Interviewer: Which surface of the target does this nanobody cover?

Designer: Mainly an exposed, partly acidic strand of a PepSY domain-containing protein from Alphaproteobacteria, plus a neighbouring helix and loops. All structures and binding effects here are computed predictions, not measurements.

Interviewer: The target sequence is: MIRTGFAALALAGLTLPAGAMADTPPPPNAQPLSRIIATVEGSAQNLAYIEDVSWDDDGYWEVEYRTTEGREVEIRVDPVTGQNR

The starting nanobody, numbered sequentially rather than by an antibody scheme, is: AVQLQASGGGFVQPGGSLRLSCAASGFTFSDYSMGWFRQAPGKEREFVSYIYSDGIRIYYEDSVKGRFTISRDNSKNTVYLQMNSLRAEDTATYYCAASIFIVSPYHVRREFYWGQGTQVTVSS

The two are predicted to dock like this:
Amino acid sequence: MIRTGFAALALAGLTLPAGAMADTPPPPNAQPLSRIIATVEGSAQNLAYIEDVSWDDDGYWEVEYRTTEGREVEIRVDPVTGQNR
Amino acid sequence: AVQLQASGGGFVQPGGSLRLSCAASGFTFSDYSMGWFRQAPGKEREFVSYIYSDGIRIYYEDSVKGRFTISRDNSKNTVYLQMNSLRAEDTATYYCAASIFIVSPYHVRREFYWGQGTQVTVSS
Repeated sequence: MIRTGFAALALAGLTLPAGAMADTPPPPNAQPLSRIIATVEGSAQNLAYIEDVSWDDDGYWEVEYRTTEGREVEIRVDPVTGQNR
Repeated sequence: AVQLQASGGGFVQPGGSLRLSCAASGFTFSDYSMGWFRQAPGKEREFVSYIYSDGIRIYYEDSVKGRFTISRDNSKNTVYLQMNSLRAEDTATYYCAASIFIVSPYHVRREFYWGQGTQVTVSS
């Protein structure tokens, strides 16, 4: 059975629910996630599209993206600066 | 029901051109990024091209850059792939896809909803 998950969600203005889901939530001075995503899309070499973004309890965004060569790449992104760590 | 119907495939000689179309229905097309993927026999499906919902951010797989052009027409709920300078290695079933995001606390995951494929065969 093909999954038909057309929950219409746009990345612009992405809202993350507040909750007890992570031990170390993003700090108050973190950039909006939409800006983090835009920075990665503008700076990553050979990026085709971002596949996954998840907050890691160690205090960074883990970003996985597909390259134009077809490989999957994973980077760690600082929530305040938007730079790779 | 959500439908993505790809068309425009066919048999063509090397150096030739084809234009693929993908008509969408059952959802608000202008809200979704769209992509073209292809799968040759015995191979995994691979990325070909991607166009964001804004119609401005556009990406191509390395081997098709300069030969293929993706575009969209939100008034017709259609995404296109213009394929020029076709090569035997471009032979595959081509699929269009609508990109959605699954959002949960501190996690954003991209998923694709796939249409039916259209066959492109490049051979002399």

What does S104T/Y106L/R109N do in its CDR3 loop?

Designer: Predicted binding is weaker. In the parent, Tyr106 rests against target Met21, Ala22, Pro26 and Trp55, with a backbone hydrogen bond to Trp55, while Ser104 and Arg109 only graze the target. The mutant cannot be placed reliably, so the responsible swap is unclear.

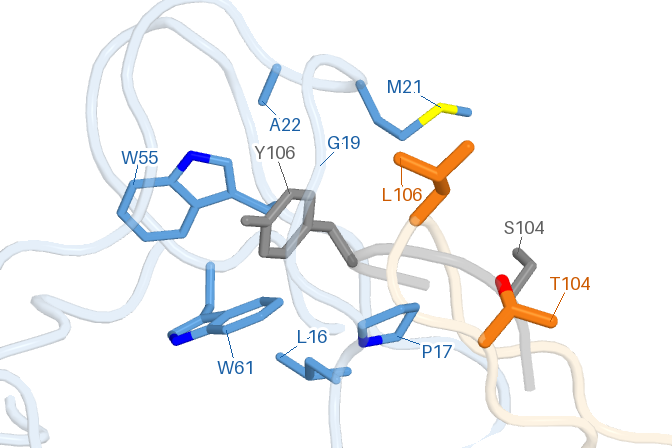
Y106L/S104T overlaid on the parent's pose, with old side chains gray, new ones orange and target residues, including Met21 and Trp55, blue. Here and below, any dashes link polar atoms that lie close in one sampled model; a bond that most other predictions lack is treated as absent in the text.

Interviewer: And S104T/Y106F?

Designer: This is expected to be a stronger binder, and becomes the parent. Phe106 lacks the hydroxyl but keeps target Pro26 and Trp55, while Thr104 makes no lasting contact. The pose shifts: binder Tyr52 leaves target Glu41 for the Ala48 backbone and Tyr49, and binder Phe101 meets target Ile50. That repacking may explain the gain.

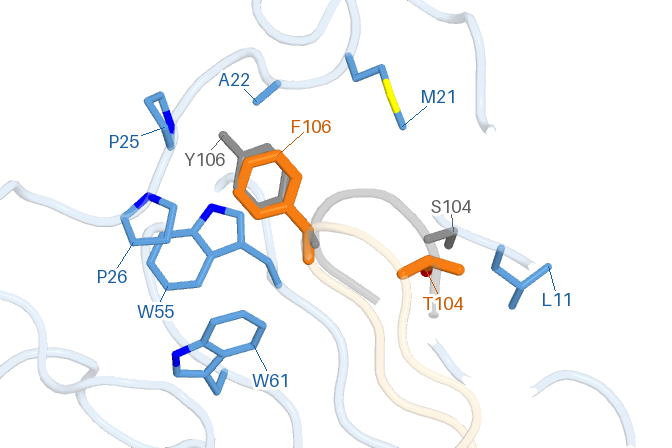
Y106F/S104T beside target Pro26, Trp55 and Trp61.

Interviewer: What about I102V/E111Q, also in CDR3?

Designer: Predicted binding is stronger, and both swaps carry forward. One trims a side chain and the other removes a negative charge, but neither position steadily touches the target before or after. The pose moves and binder Asp62 meets target Glu69, which hardly explains the improvement.

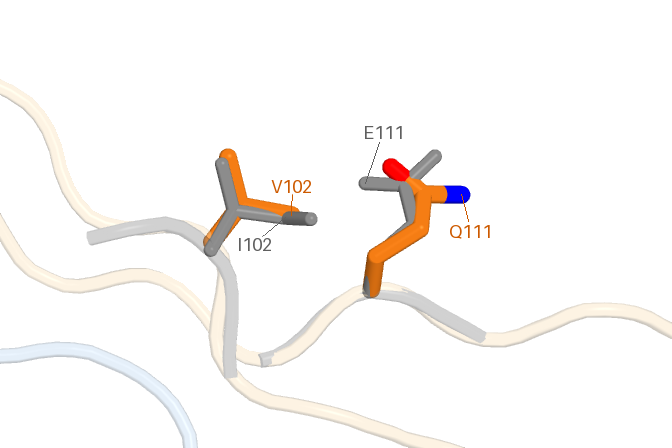
I102V/E111Q, with the old binder overlaid on the new pose and no target residue close enough to draw.

Interviewer: How does R57G/R109S/F112N fare?

Designer: Predicted binding is far weaker, with no dependable pose. The parent's Arg57, in CDR2, forms a salt bridge with target Glu41, and its Phe112 lies against target Tyr49. Losing both the charge and the ring is plausibly costly.

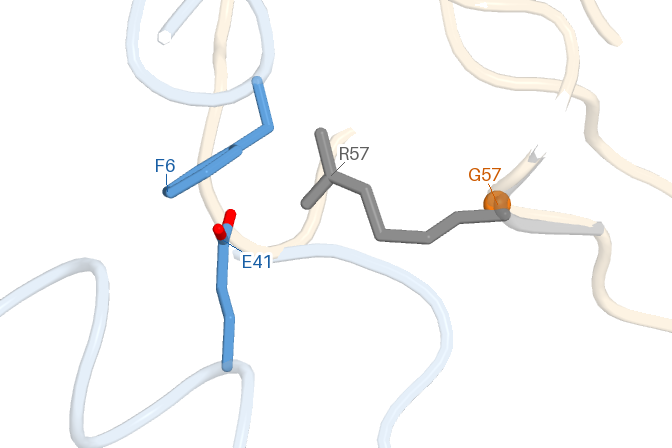
R57G on the parent's pose, near target Phe6 and Glu41.

Interviewer: What happens with Y32F/H107R?

Designer: Predicted binding is essentially unchanged, so the parent stays. Binder position 32, in CDR1, has no steady contact either way. Arg107 replaces histidine's hydrogen bond to target Asp52 with a salt bridge and still touches target Ser54, yet the pair brings no net benefit.

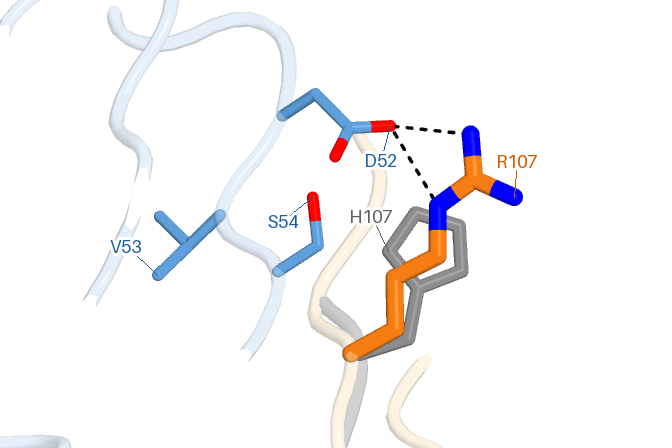
H107R beside target Asp52, Val53 and Ser54.

Interviewer: And S33D/F106G/H107R?

Designer: That mutant is expected to be a stronger binder and takes over as parent. Arg107 again pairs with target Asp52, while Asp33 in CDR1 finds no stable partner. Gly106 gives up the ring's hydrophobic contacts but keeps the backbone bond to target Trp55, and binder Phe101 gains target Ile37. Glycine may let the loop settle better, though no swap is isolated.

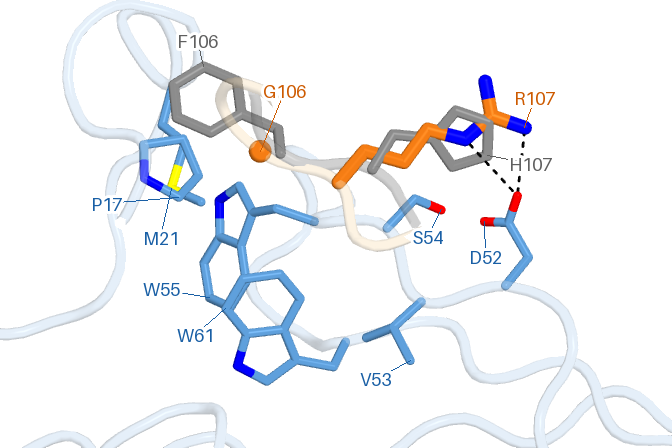
F106G/H107R with target Asp52, Ser54 and Trp55.

Interviewer: Where does R107Y/R109H lead?

Designer: To much weaker predicted binding, without a trustworthy pose. Tyrosine cannot form a salt bridge with target Asp52, and histidine largely removes the charge Arg109 holds near target Glu51 and Asp52. Both probably suit this acidic patch less well.

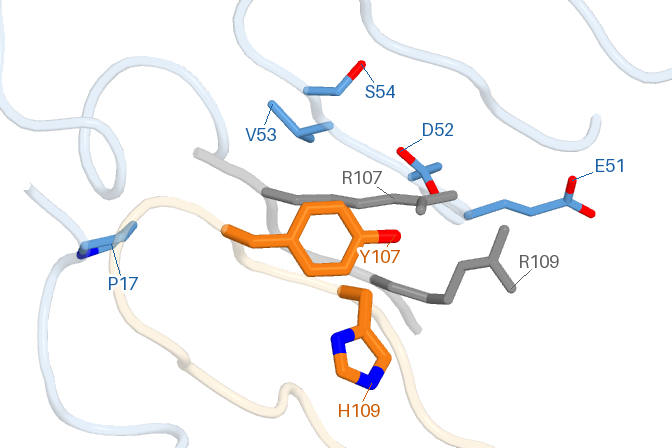
R107Y/R109H on the parent's pose, near target Glu51, Asp52 and Ser54.

Interviewer: What of F101I/R109H?

Designer: It is expected to be a far weaker binder. Phe101 reaches target Ile37 and Ile50, whereas the smaller isoleucine only brushes Ile50 in a shifted pose. His109, like arginine, skims target Glu51 and Asp52. Lost hydrophobic packing seems a likely cause, though charge may matter too.

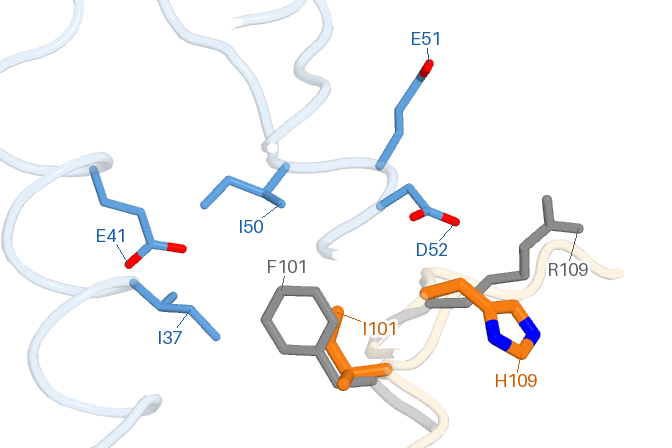
F101I/R109H with target Ile37, Ile50, Glu51 and Asp52.

Interviewer: And F101I/V103H/Y113W?

Designer: Predicted binding is again far weaker, and the mutant's placement is uncertain. In the parent, Val103 grazes target Leu16 and Pro17, and Tyr113 has no steady contact. Suspicion falls on losing Phe101 again, but the two bulkier replacements could contribute.

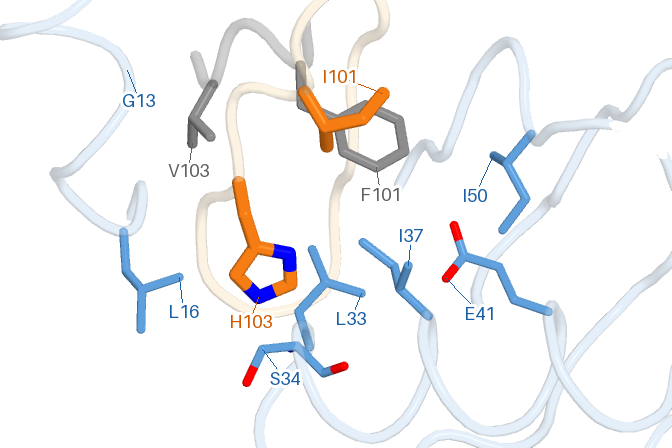
F101I/V103H on the parent's pose, near target Leu16, Ile37 and Ile50.

Interviewer: How about R107A/V108K?

Designer: This is expected to be a much weaker binder, and no reliable pose emerges. Alanine cannot keep the bridge to target Asp52. Val108 bonds through its backbone to target Val53, and lysine there might push a charge into hydrophobic surroundings.

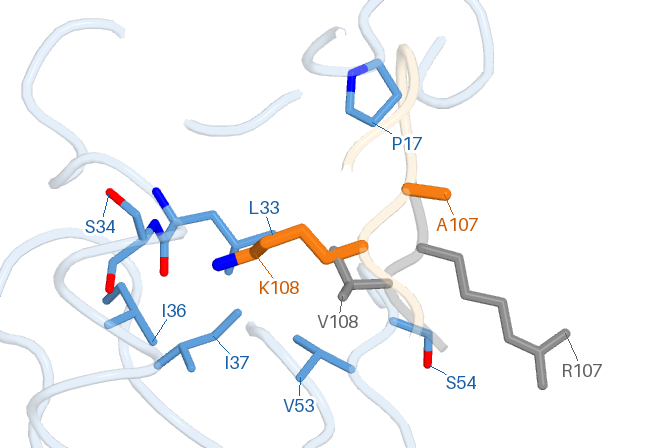
V108K/R107A on the parent's pose, near target Leu33, Ile37 and Val53.

Interviewer: What does Y52N/T104V do?

Designer: It makes predicted binding far weaker. The short Asn52 in CDR2 loses tyrosine's hydrogen bond to the target's Ala48 backbone and its packing against Tyr49. Binder Asp62 also loses its backbone bond to target Thr68. New contacts, including Val104 against target Phe6, apparently do not compensate.

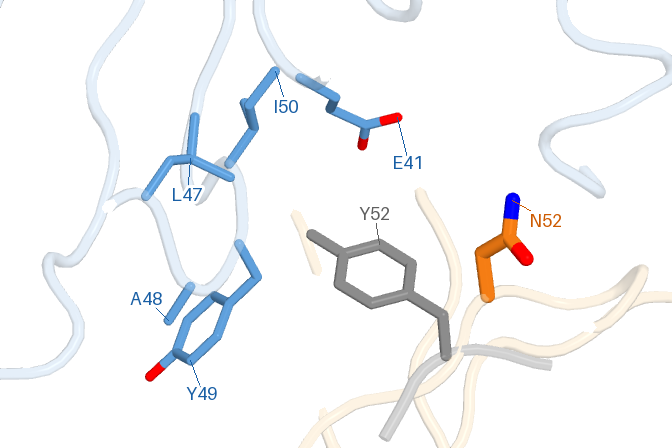
Y52N beside target Glu41, Ala48 and Tyr49.

Interviewer: And R57Y/G106F?

Designer: Predicted binding is weaker. Tyr57 lies against target Arg3 instead of bridging to Glu41. Phe106 regains broad packing, including target Leu16, Pro26 and Trp55, but the pose shifts and binder Phe101 loses target Ile37. Extra contact in one place may cost fit elsewhere.

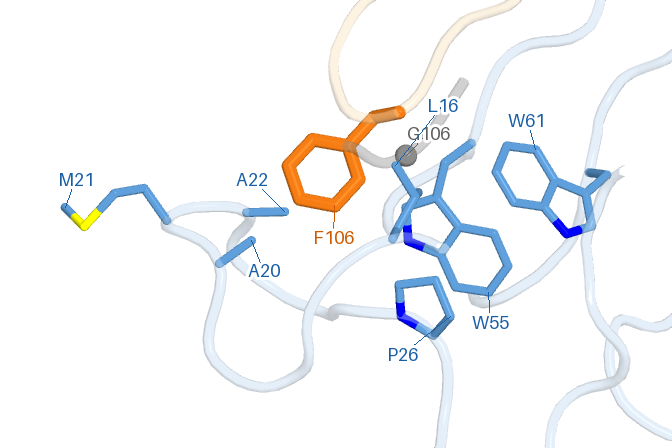
G106F among target Leu16, Ala22, Pro26 and Trp55.

Interviewer: What comes of F27Y/R107N/Y113V?

Designer: Far weaker predicted binding, with no convincing pose. The parent's Phe27 and Tyr113 make no steady target contact, so the likeliest cause is that neutral Asn107 cannot keep the salt bridge to target Asp52.

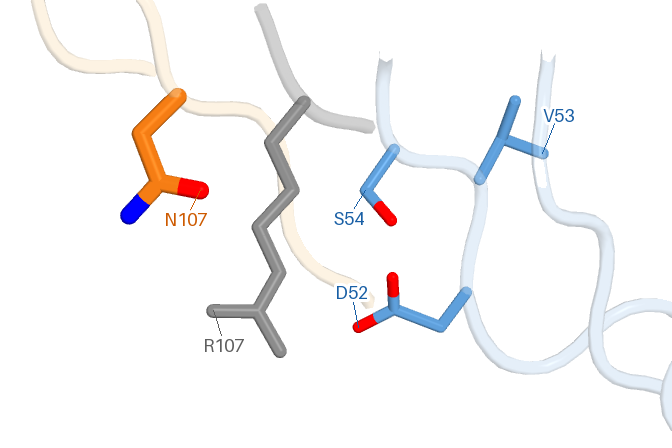
R107N on the parent's pose, near target Asp52, Val53 and Ser54.

Interviewer: How does Y52R/V108I compare?

Designer: It is expected to be a far weaker binder, which the contacts do not readily explain. Arg52 keeps the bond to target Ala48 and adds a salt bridge to Glu41. Ile108 keeps the bond to target Val53 and reaches Leu33. The shifted pose, or Tyr52's lost packing against target Tyr49, may outweigh those gains.

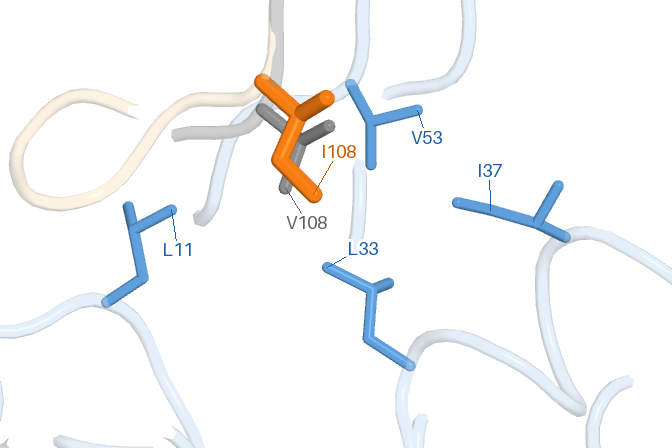
V108I with target Leu33, Ile37 and Val53.

Interviewer: And G106L/Q111K?

Designer: Predicted binding is much weaker, and the pose is unresolved. Gly106 bonds to target Trp55 through its backbone, and Gln111 has no steady partner. Leucine may restrict the loop, but the added positive charge cannot be ruled out.

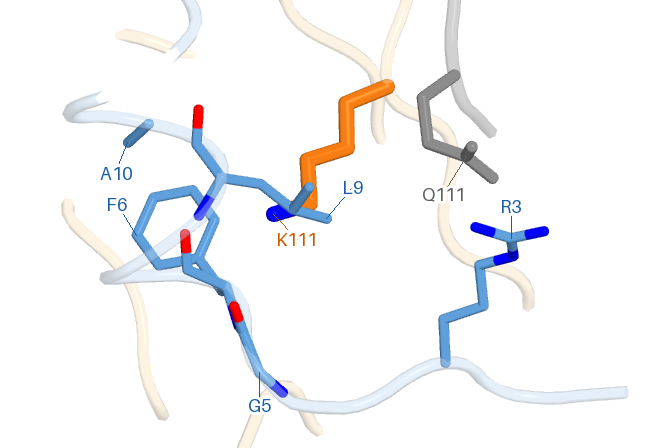
Q111K on the parent's pose, near target Arg3, Phe6 and Leu9.

Interviewer: What about R107L/F112I/Y113Q?

Designer: That mutant is expected to be a much weaker binder and cannot be confidently positioned. Leu107 offers target Asp52 no charge, and Ile112 offers target Tyr49 no aromatic ring. Either loss could matter.

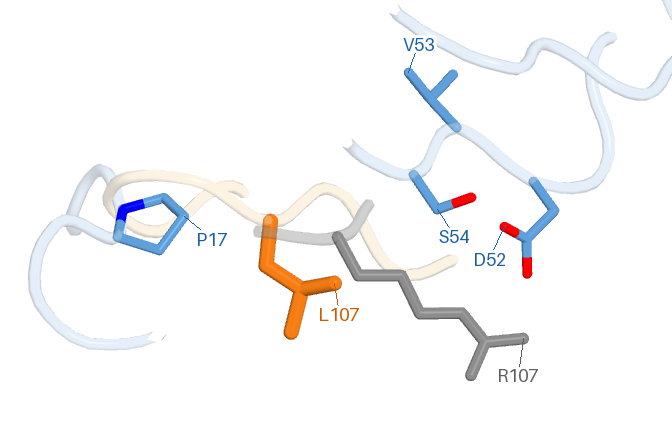
R107L on the parent's pose, near target Pro17, Asp52 and Ser54.

Interviewer: And R110Y/F112L/Y113E?

Designer: Predicted binding is far weaker, with no credible pose. The parent's Arg110 lies along target Tyr49 and Glu51 and hydrogen-bonds to the backbones of Ile50 and Glu51, while its Phe112 also covers Tyr49. The swaps probably disturb that cluster, and they make the loop more negative opposite an acidic strand.

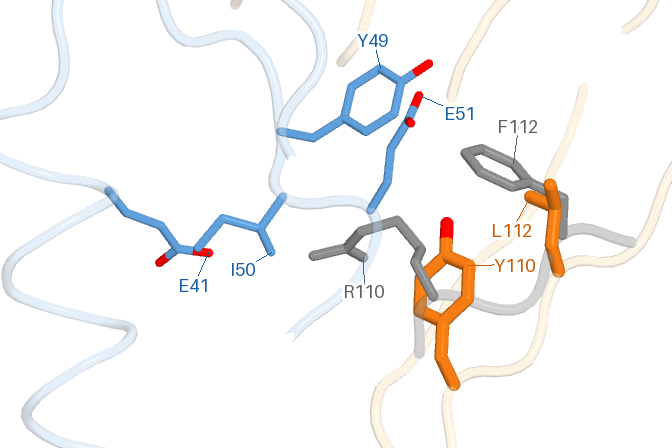
R110Y/F112L on the parent's pose, near target Tyr49, Ile50 and Glu51.

Interviewer: Which design comes out best overall?

Designer: The one carrying S33D/I102V/S104T/Y106G/H107R/E111Q. It is expected to be a far stronger binder than the start, although its modelled interface is only moderately certain.

Its sequence is: AVQLQASGGGFVQPGGSLRLSCAASGFTFSDYDMGWFRQAPGKEREFVSYIYSDGIRIYYEDSVKGRFTISRDNSKNTVYLQMNSLRAEDTATYYCAASIFVVTPGRVRRQFYWGQGTQVTVSS

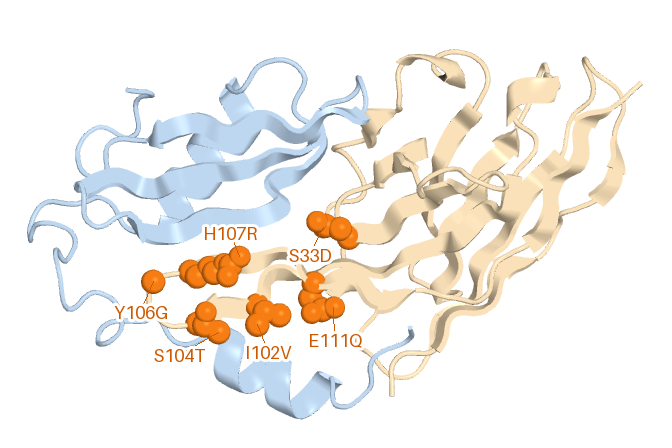
The whole final complex, with the target pale blue, the binder pale orange and side chains that differ from the start as orange spheres.

Interviewer: What does this target want from a binder?

Designer: The predictions favor a CDR3 that pairs with the exposed strand, the backbones of binder Gly106, Val108 and Arg110 bonding to target Trp55, Val53 and Glu51. Position 106 needs no large side chain for that. They favor aromatics around target Tyr49, supplied by binder Phe37, Phe47, Tyr50, Tyr52 and Phe112, and a ring at binder position 101 spanning target Ile37 and Ile50. Arginines at binder positions 57 and 107 complement target Glu41 and Asp52.

They disfavor replacing the rings at binder positions 52, 101 and 112, putting leucine at 106, or removing the interface arginines, even the lightly engaged Arg109. Because every mutant combines swaps, each of these single-position preferences remains an inference.